Target, the flagellar protein FliT from Planctomycetota: MSAEAERGAVDVEALAAASLGQLVEYLELLLTRQLERLRRYDLDGAIVLAEEADKVGAALARNRVLEDPAFAEPRRRIQQLYRELDLVLASERAQVADKLQAIRKGIRTLSAYADNG

Starting design, an 88-residue minibinder: MDEEELEEKVERAERILDKIDDIELFSVISLFKFFSNTSPSERAKYVEEFQRNLIESKRLIRELKKLLAELERELLEEERERRRRRRR

Folding the sequences together gives this model.
Amino acid sequence: MSAEAERGAVDVEALAAASLGQLVEYLELLLTRQLERLRRYDLDGAIVLAEEADKVGAALARNRVLEDPAFAEPRRRIQQLYRELDLVLASERAQVADKLQAIRKGIRTLSAYADNG
Amino acid sequence: MDEEELEEKVERAERILDKIDDIELFSVISLFKFFSNTSPSERAKYVEEFQRNLIESKRLIRELKKLLAELERELLEEERERRRRRRR
């Protein structure tokens, strides 16, 4: 039980009890893995990691870590990771918008040719 | 295939895309404030807002991709049916 929590490092409450530095490093890892999943078009995997990152972020907020000057360097890295996530997601949105536009064109083409066959 | 049903699905897809666009606008604002140095305590708030917006946007994109896959299958089936009718 406790040994698994110590080794797993997946339990947010156990990480918060261990150290705030470990929790910050875990958030950085989660965000990095989210980027990897998004770049491989694994949106489901990215969502799972994002939900875990939300729990970790809440724990960091409760402990005022993102406000603390002692964590300024990891905070800057986290800020950059969020910027990269936003850019990748915007690219994904553009791709689905293009596909929707193509589908609309296909429907209009079918309607135009319905009686010309 | 029912053209009314296809149009309903396209309209739903467009509404989901509009929601994504709204979330992206608020995400850009939150991210800009996250990088700004106005207040350390407000910075934590904007991180939380930005993160929730990312999760919601990912979920909406997932839903939209599923709907677009359905639309693509239905459109392809209609194209195949019309080709078969023309060849006869």

The binder's two helices lie along a mostly helical site. On the target, this includes a patch around Leu43, Asp44 and Ile47, a middle region around Tyr82 and Asp86, and a largely nonpolar strip from Val96 to Leu110. All structures and outcomes here are computed predictions, unverified by measurement. Each mutant is built on and compared with the parent sequence, meaning the best design so far.

## Mutant 1

Q: Does changing glutamate 24 to methionine and glutamine 51 to glutamate cost us anything in binding?

A: No cost; predicted binding holds, and the parent sequence stays. Binder Met24 keeps the old contact with target Arg93 and adds Ala90. Binder Glu51, shaped much like glutamine, still hydrogen-bonds to target Tyr82, which may explain the tolerance.

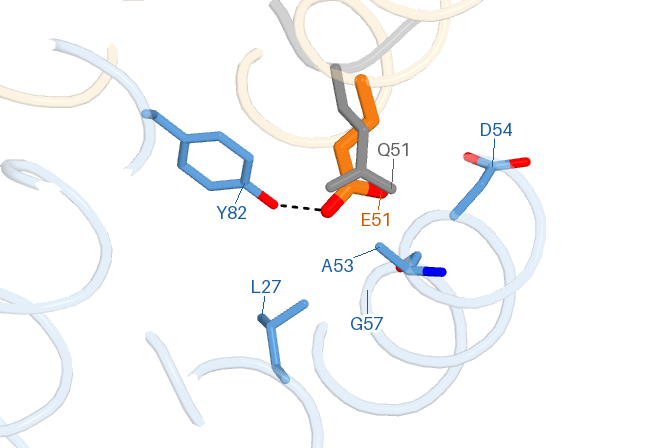
Glutamine 51 to glutamate near target Ala53, Asp54 and Tyr82, with the old side chain gray, the new one orange and target residues blue. The close-ups each come from a single predicted structure, whose polar contacts are dashed; the text counts only contacts that most of the models share.

## Mutant 2

Q: Does changing aspartate 21 to tyrosine and isoleucine 61 to leucine sacrifice binding strength?

A: No, modelled strength is preserved, though neither replacement is kept. Binder position 21 gives up its salt bridge to target Arg93, but binder Glu24 forms one, perhaps compensating. Binder Leu61, still nonpolar, stays against target Leu43 and Glu92 and also reaches Val96.

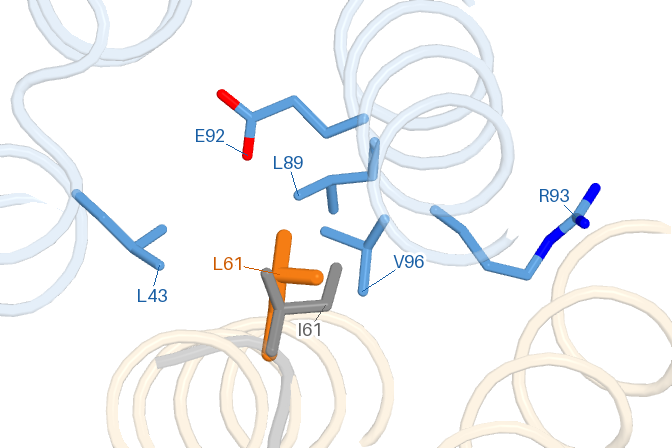
Isoleucine 61 to leucine near target Leu43, Glu92 and Val96.

## Mutant 3

Q: How do glutamate 7 to threonine and serine 57 to methionine look for binding?

A: Unremarkable, with predicted binding about unchanged. Binder Thr7 loses glutamate's salt bridge to target Arg104, while binder Met57 rests against target Leu89, which serine only grazed. The effects may cancel, or both may be small. The parent sequence stays.

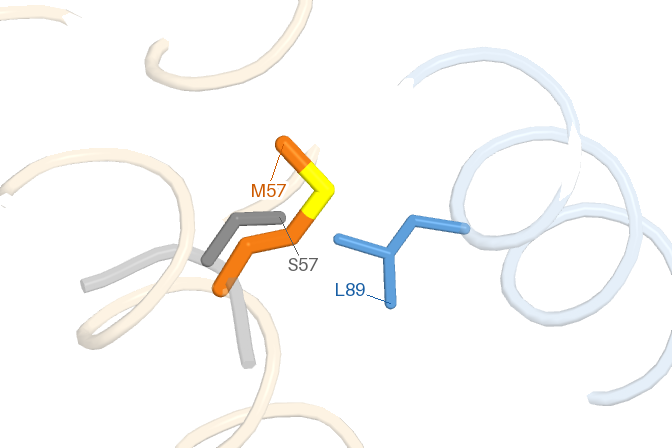
Serine 57 to methionine beside target Leu89.

## Mutant 4

Q: Does changing glutamate 3 to leucine and arginine 43 to phenylalanine cost us any binding?

A: No, it gains predicted binding and becomes the parent sequence. Binder Arg43, on the second helix, sat near the like charge of target Arg75; phenylalanine instead nestles against target Leu66, Arg75 and Gln79. On the first helix, binder Leu3 meets target Leu110 and Ser111, where glutamate hardly made contact. Relieved repulsion and added nonpolar contact may both help, but neither replacement is tested alone.

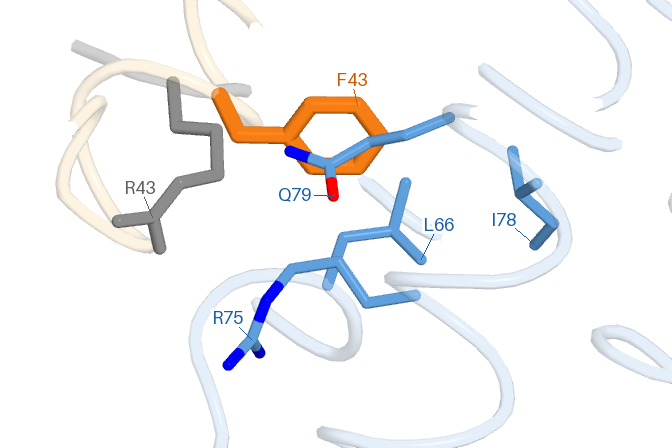
Arginine 43 to phenylalanine near target Leu66, Arg75 and Gln79.

## Mutant 5

Q: Does changing leucine 17 to tryptophan and leucine 68 to tryptophan sacrifice binding strength?

A: Yes, a great deal of predicted strength is sacrificed, and the mutant is dropped. Binder Leu17 lay against target Arg93 and Ala97, and binder Leu68 against target Val96, Lys99, Leu100 and Ile103. The tryptophans may be too bulky, but the mutant cannot be placed reliably on the target, so its contacts are unknown.

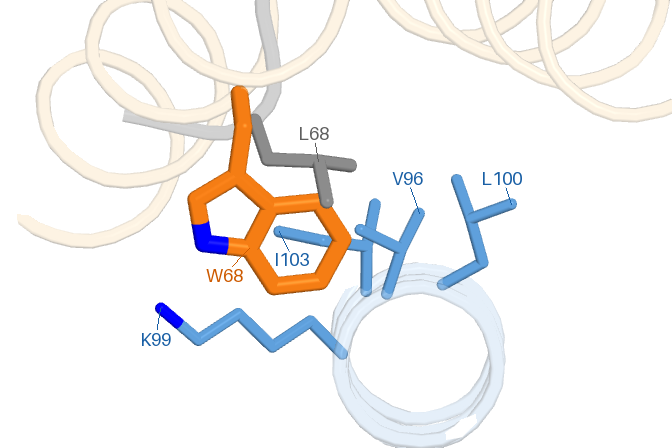
Leucine 68 to tryptophan near target Val96, Lys99, Leu100 and Ile103.

## Mutant 6

Q: How do glutamate 7 to aspartate and leucine 68 to phenylalanine look for binding?

A: Very poor; modelled binding deteriorates sharply, and neither is kept. Binder position 7 only brushes target Ile107 before and after, and binder Phe68 has the same target neighbors as leucine. Elsewhere, binder Gln51 loses its hydrogen bond to the backbone of target Ala53. The contacts leave so large a drop unexplained, though a rigid ring may fit position 68 badly.

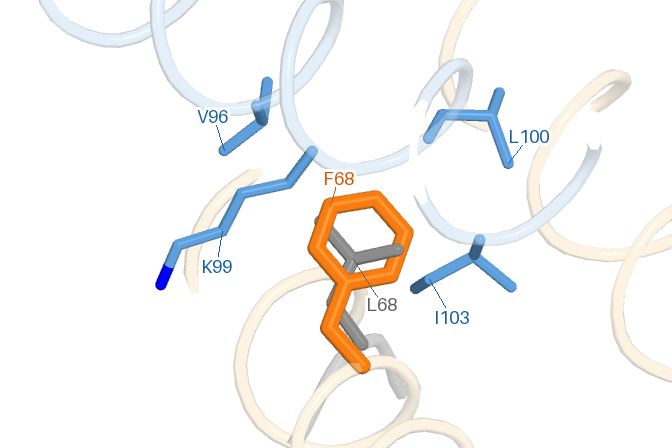
Leucine 68 to phenylalanine near target Val96, Lys99, Leu100 and Ile103.

## Mutant 7

Q: Does changing leucine 31 to glutamine and leucine 75 to lysine cost us anything in binding?

A: No cost; predicted binding holds, although the binder sits differently. Binder Gln31 trades leucine's packing against target Arg83 and Asp86 for contact with Tyr82 and a hydrogen bond to Asp86. This may offset binder Lys75 letting go of target Gly106, Ile107 and Leu110. The parent sequence stays.

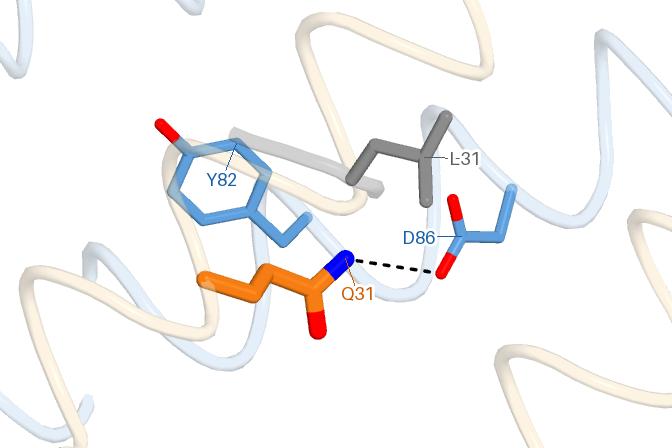
Leucine 31 to glutamine near target Tyr82 and Asp86, with the old binder laid onto the new pose.

## Mutant 8

Q: Does changing aspartate 21 to tyrosine and phenylalanine 50 to tryptophan sacrifice binding strength?

A: No, computed strength is preserved, and the parent sequence stands. Binder Trp50 keeps a ring against target Tyr82 and Asp86, and its ring nitrogen can donate the new hydrogen bond to Asp86. That may balance the salt bridge to target Arg93 lost at binder position 21.

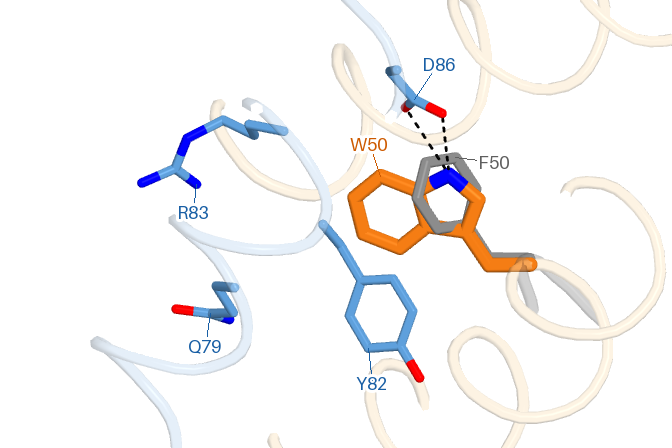
Phenylalanine 50 to tryptophan near target Tyr82 and Asp86.

## Mutant 9

Q: How do glutamine 51 to isoleucine and lysine 65 to arginine look for binding?

A: Poor; predicted binding deteriorates, and neither is kept. Binder Ile51 still touches target Asp54 and Tyr82 but cannot make glutamine's hydrogen bonds to Tyr82 and the Ala53 backbone. Binder Arg65 retains the salt bridge to target Glu92, so position 51 seems the likelier cause.

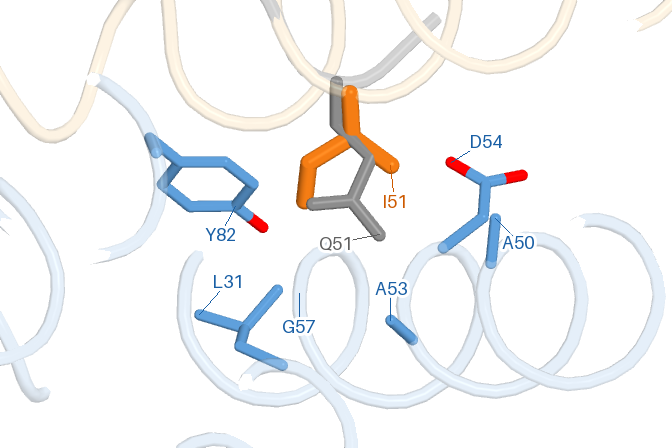
Glutamine 51 to isoleucine near target Ala53, Asp54 and Tyr82.

## Mutant 10

Q: Does changing leucine 71 to tryptophan and glutamate 79 to methionine cost us any binding?

A: Yes, binding is predicted to weaken, so the parent sequence stays. Binder Trp71 touches target Ile103 as leucine did, and binder Met79 turns a glancing contact into fuller ones with target Thr109 and Leu110. Farther off, binder Leu31 and Val47 lose target Asp86 and Leu66 respectively, so added bulk at one end may unsettle the other.

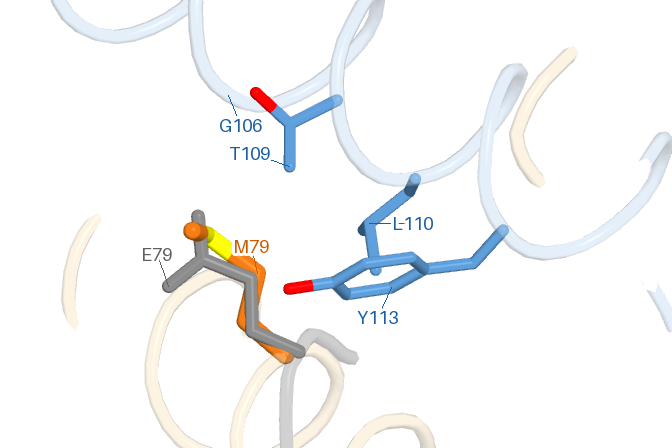
Glutamate 79 to methionine near target Thr109 and Leu110, with the old binder laid onto the new pose.

## Mutant 11

Q: Does changing leucine 64 to proline and leucine 68 to glutamate sacrifice binding strength?

A: Yes, modelled strength falls steeply, and the mutant is dropped. Binder Pro64 nearly loses target Val96, and proline tends to disrupt helices. Binder Glu68 gains a salt bridge to target Lys99 but leaves Val96 and Ile103. A charge probably suits this nonpolar strip poorly, although either replacement could dominate.

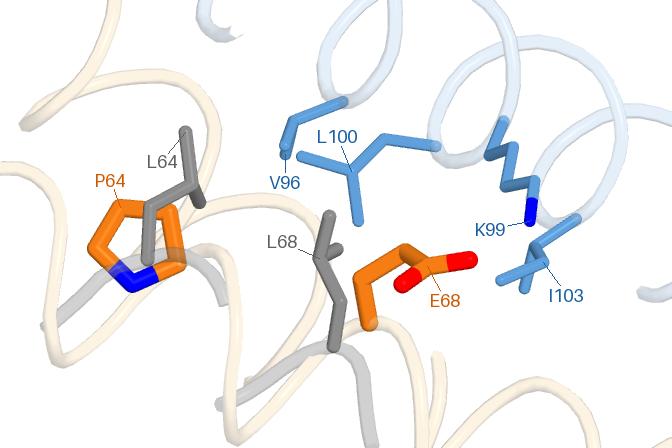
Leucine 68 to glutamate and leucine 64 to proline near target Val96, Lys99, Leu100 and Ile103.

## Mutant 12

Q: How do phenylalanine 50 to tyrosine and arginine 86 to methionine look for binding?

A: Unremarkable, with computed binding much the same, and neither is kept. Binder Tyr50 retains the ring contacts and adds hydrogen bonds to target Asp86 and the Tyr82 backbone. Binder Met86 leans on target Tyr113, which arginine only skimmed. Why these additions bring no clear gain is unexplained.

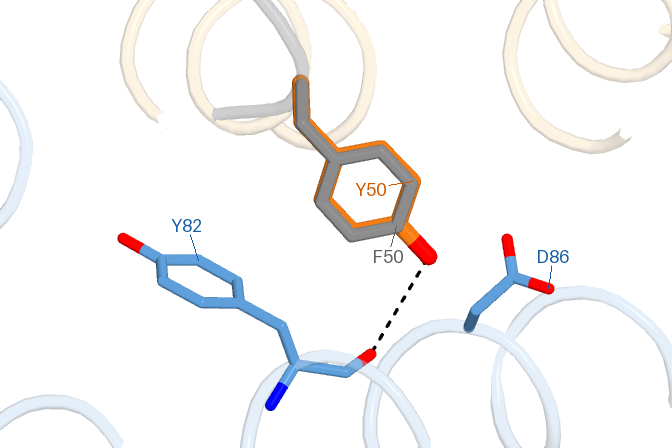
Phenylalanine 50 to tyrosine beside target Tyr82 and Asp86.

## Mutant 13

Q: Does changing glutamate 78 to serine and arginine 86 to glutamine cost us anything in binding?

A: No cost; binding is expected to hold. The shorter binder Ser78 largely withdraws from target Leu110, and binder Gln86 loses a faint contact with target Tyr113. These positions late in the second helix probably contribute little. The parent sequence stays.

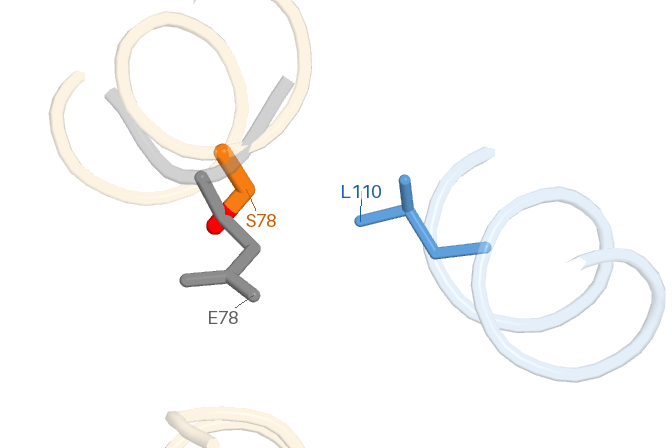
Glutamate 78 to serine beside target Leu110.

## Mutant 14

Q: Does changing arginine 62 to isoleucine and leucine 71 to phenylalanine sacrifice binding strength?

A: Yes, predicted strength drops greatly, and neither is kept. Binder Ile62 still touches target Leu43 but loses arginine's salt bridge to Asp44 and its contact with Ile47. Binder Phe71 reaches target Leu100 as well as Ile103, while distant binder Phe43 parts from target Arg75 and Gln79. The lost charge pair and the larger ring may both contribute.

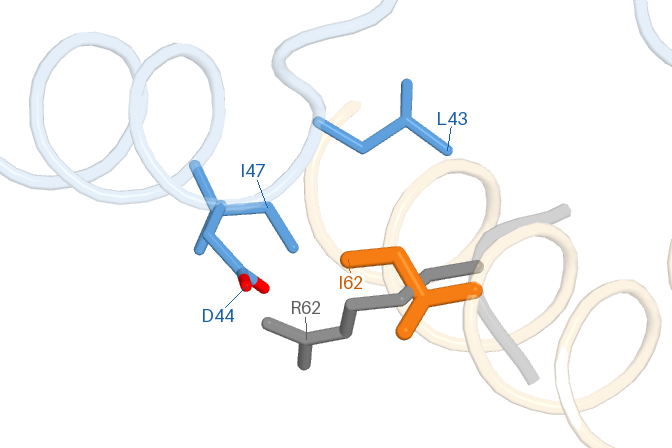
Arginine 62 to isoleucine near target Leu43, Asp44 and Ile47.

## Mutant 15

Q: How do arginine 62 to tyrosine and glutamate 72 to aspartate look for binding?

A: Poor; modelled binding deteriorates, and the parent sequence stands. Binder Tyr62 holds only target Leu43, giving up Ile47 and the Asp44 salt bridge. Binder Asp72 still pairs with target Lys99 but no longer reaches Ile103. A second decline without binder Arg62 suggests that it matters, though it is not changed alone.

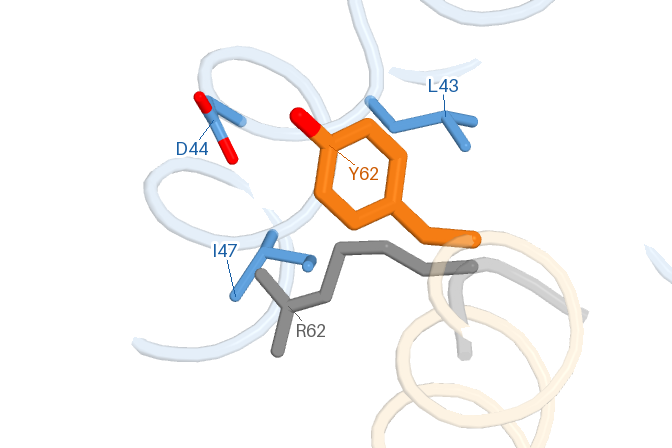
Arginine 62 to tyrosine near target Leu43, Asp44 and Ile47.

## Mutant 16

Q: Does changing phenylalanine 34 to leucine and leucine 54 to glutamine cost us any binding?

A: No, it gains predicted binding, and both replacements are carried forward. Binder Leu34 settles against target Tyr82 and makes a backbone hydrogen bond to Gln79, two residues that phenylalanine only grazed. Binder Gln54 exchanges nonpolar contacts with target Tyr82 and Leu85 for a hydrogen bond to Asp86. An amide plausibly suits that acidic neighbor, but the credit belongs to the pair.

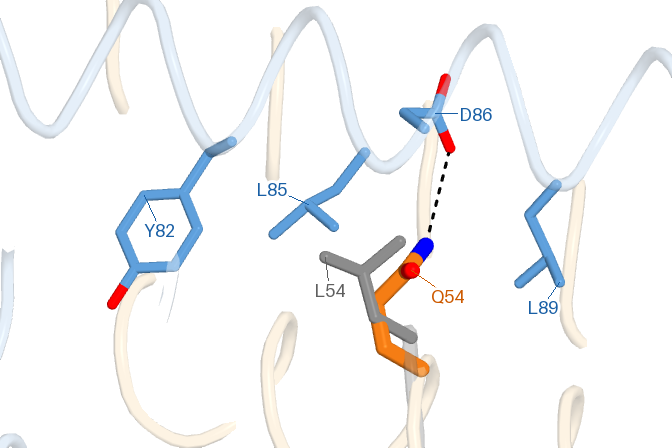
Leucine 54 to glutamine near target Tyr82, Leu85 and Asp86.

## The design and the site

The best design overall combines mutants 4 and 16 and is predicted to bind far better than the start: MDLEELEEKVERAERILDKIDDIELFSVISLFKLFSNTSPSEFAKYVEEFQRNQIESKRLIRELKKLLAELERELLEEERERRRRRRR

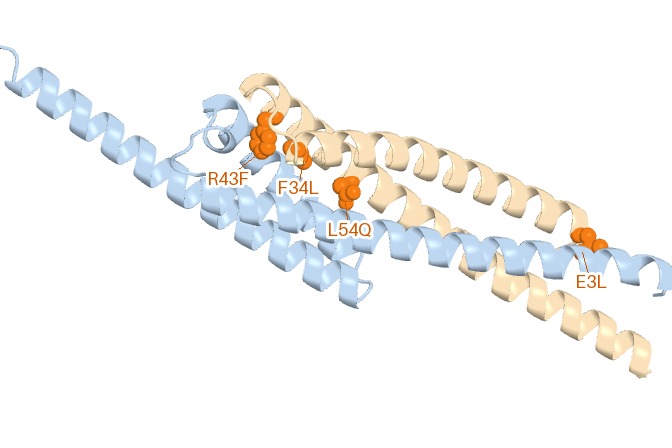
The whole final complex, with the target pale blue, the binder pale orange and side chains that differ from the start as orange spheres.

Along the target's nonpolar strip, the predictions favor medium-sized aliphatic side chains: leucine at binder positions 3, 64, 71 and especially 68. They favor binder Arg62 opposite target Asp44, and an uncharged ring at binder position 43 beside target Leu66 and Arg75. Around target Tyr82 and Asp86, they favor hydrogen-bonding side chains at binder positions 51 and 54 and leucine at 34, and they accept phenylalanine, tyrosine or tryptophan at 50.

The predictions argue against aromatic bulk at binder positions 68 and 71, and possibly 17, as well as charge at 68, proline at 64, a nonpolar residue at 51 and removal of Arg62. Because every replacement comes paired with another, each of these preferences remains an inference.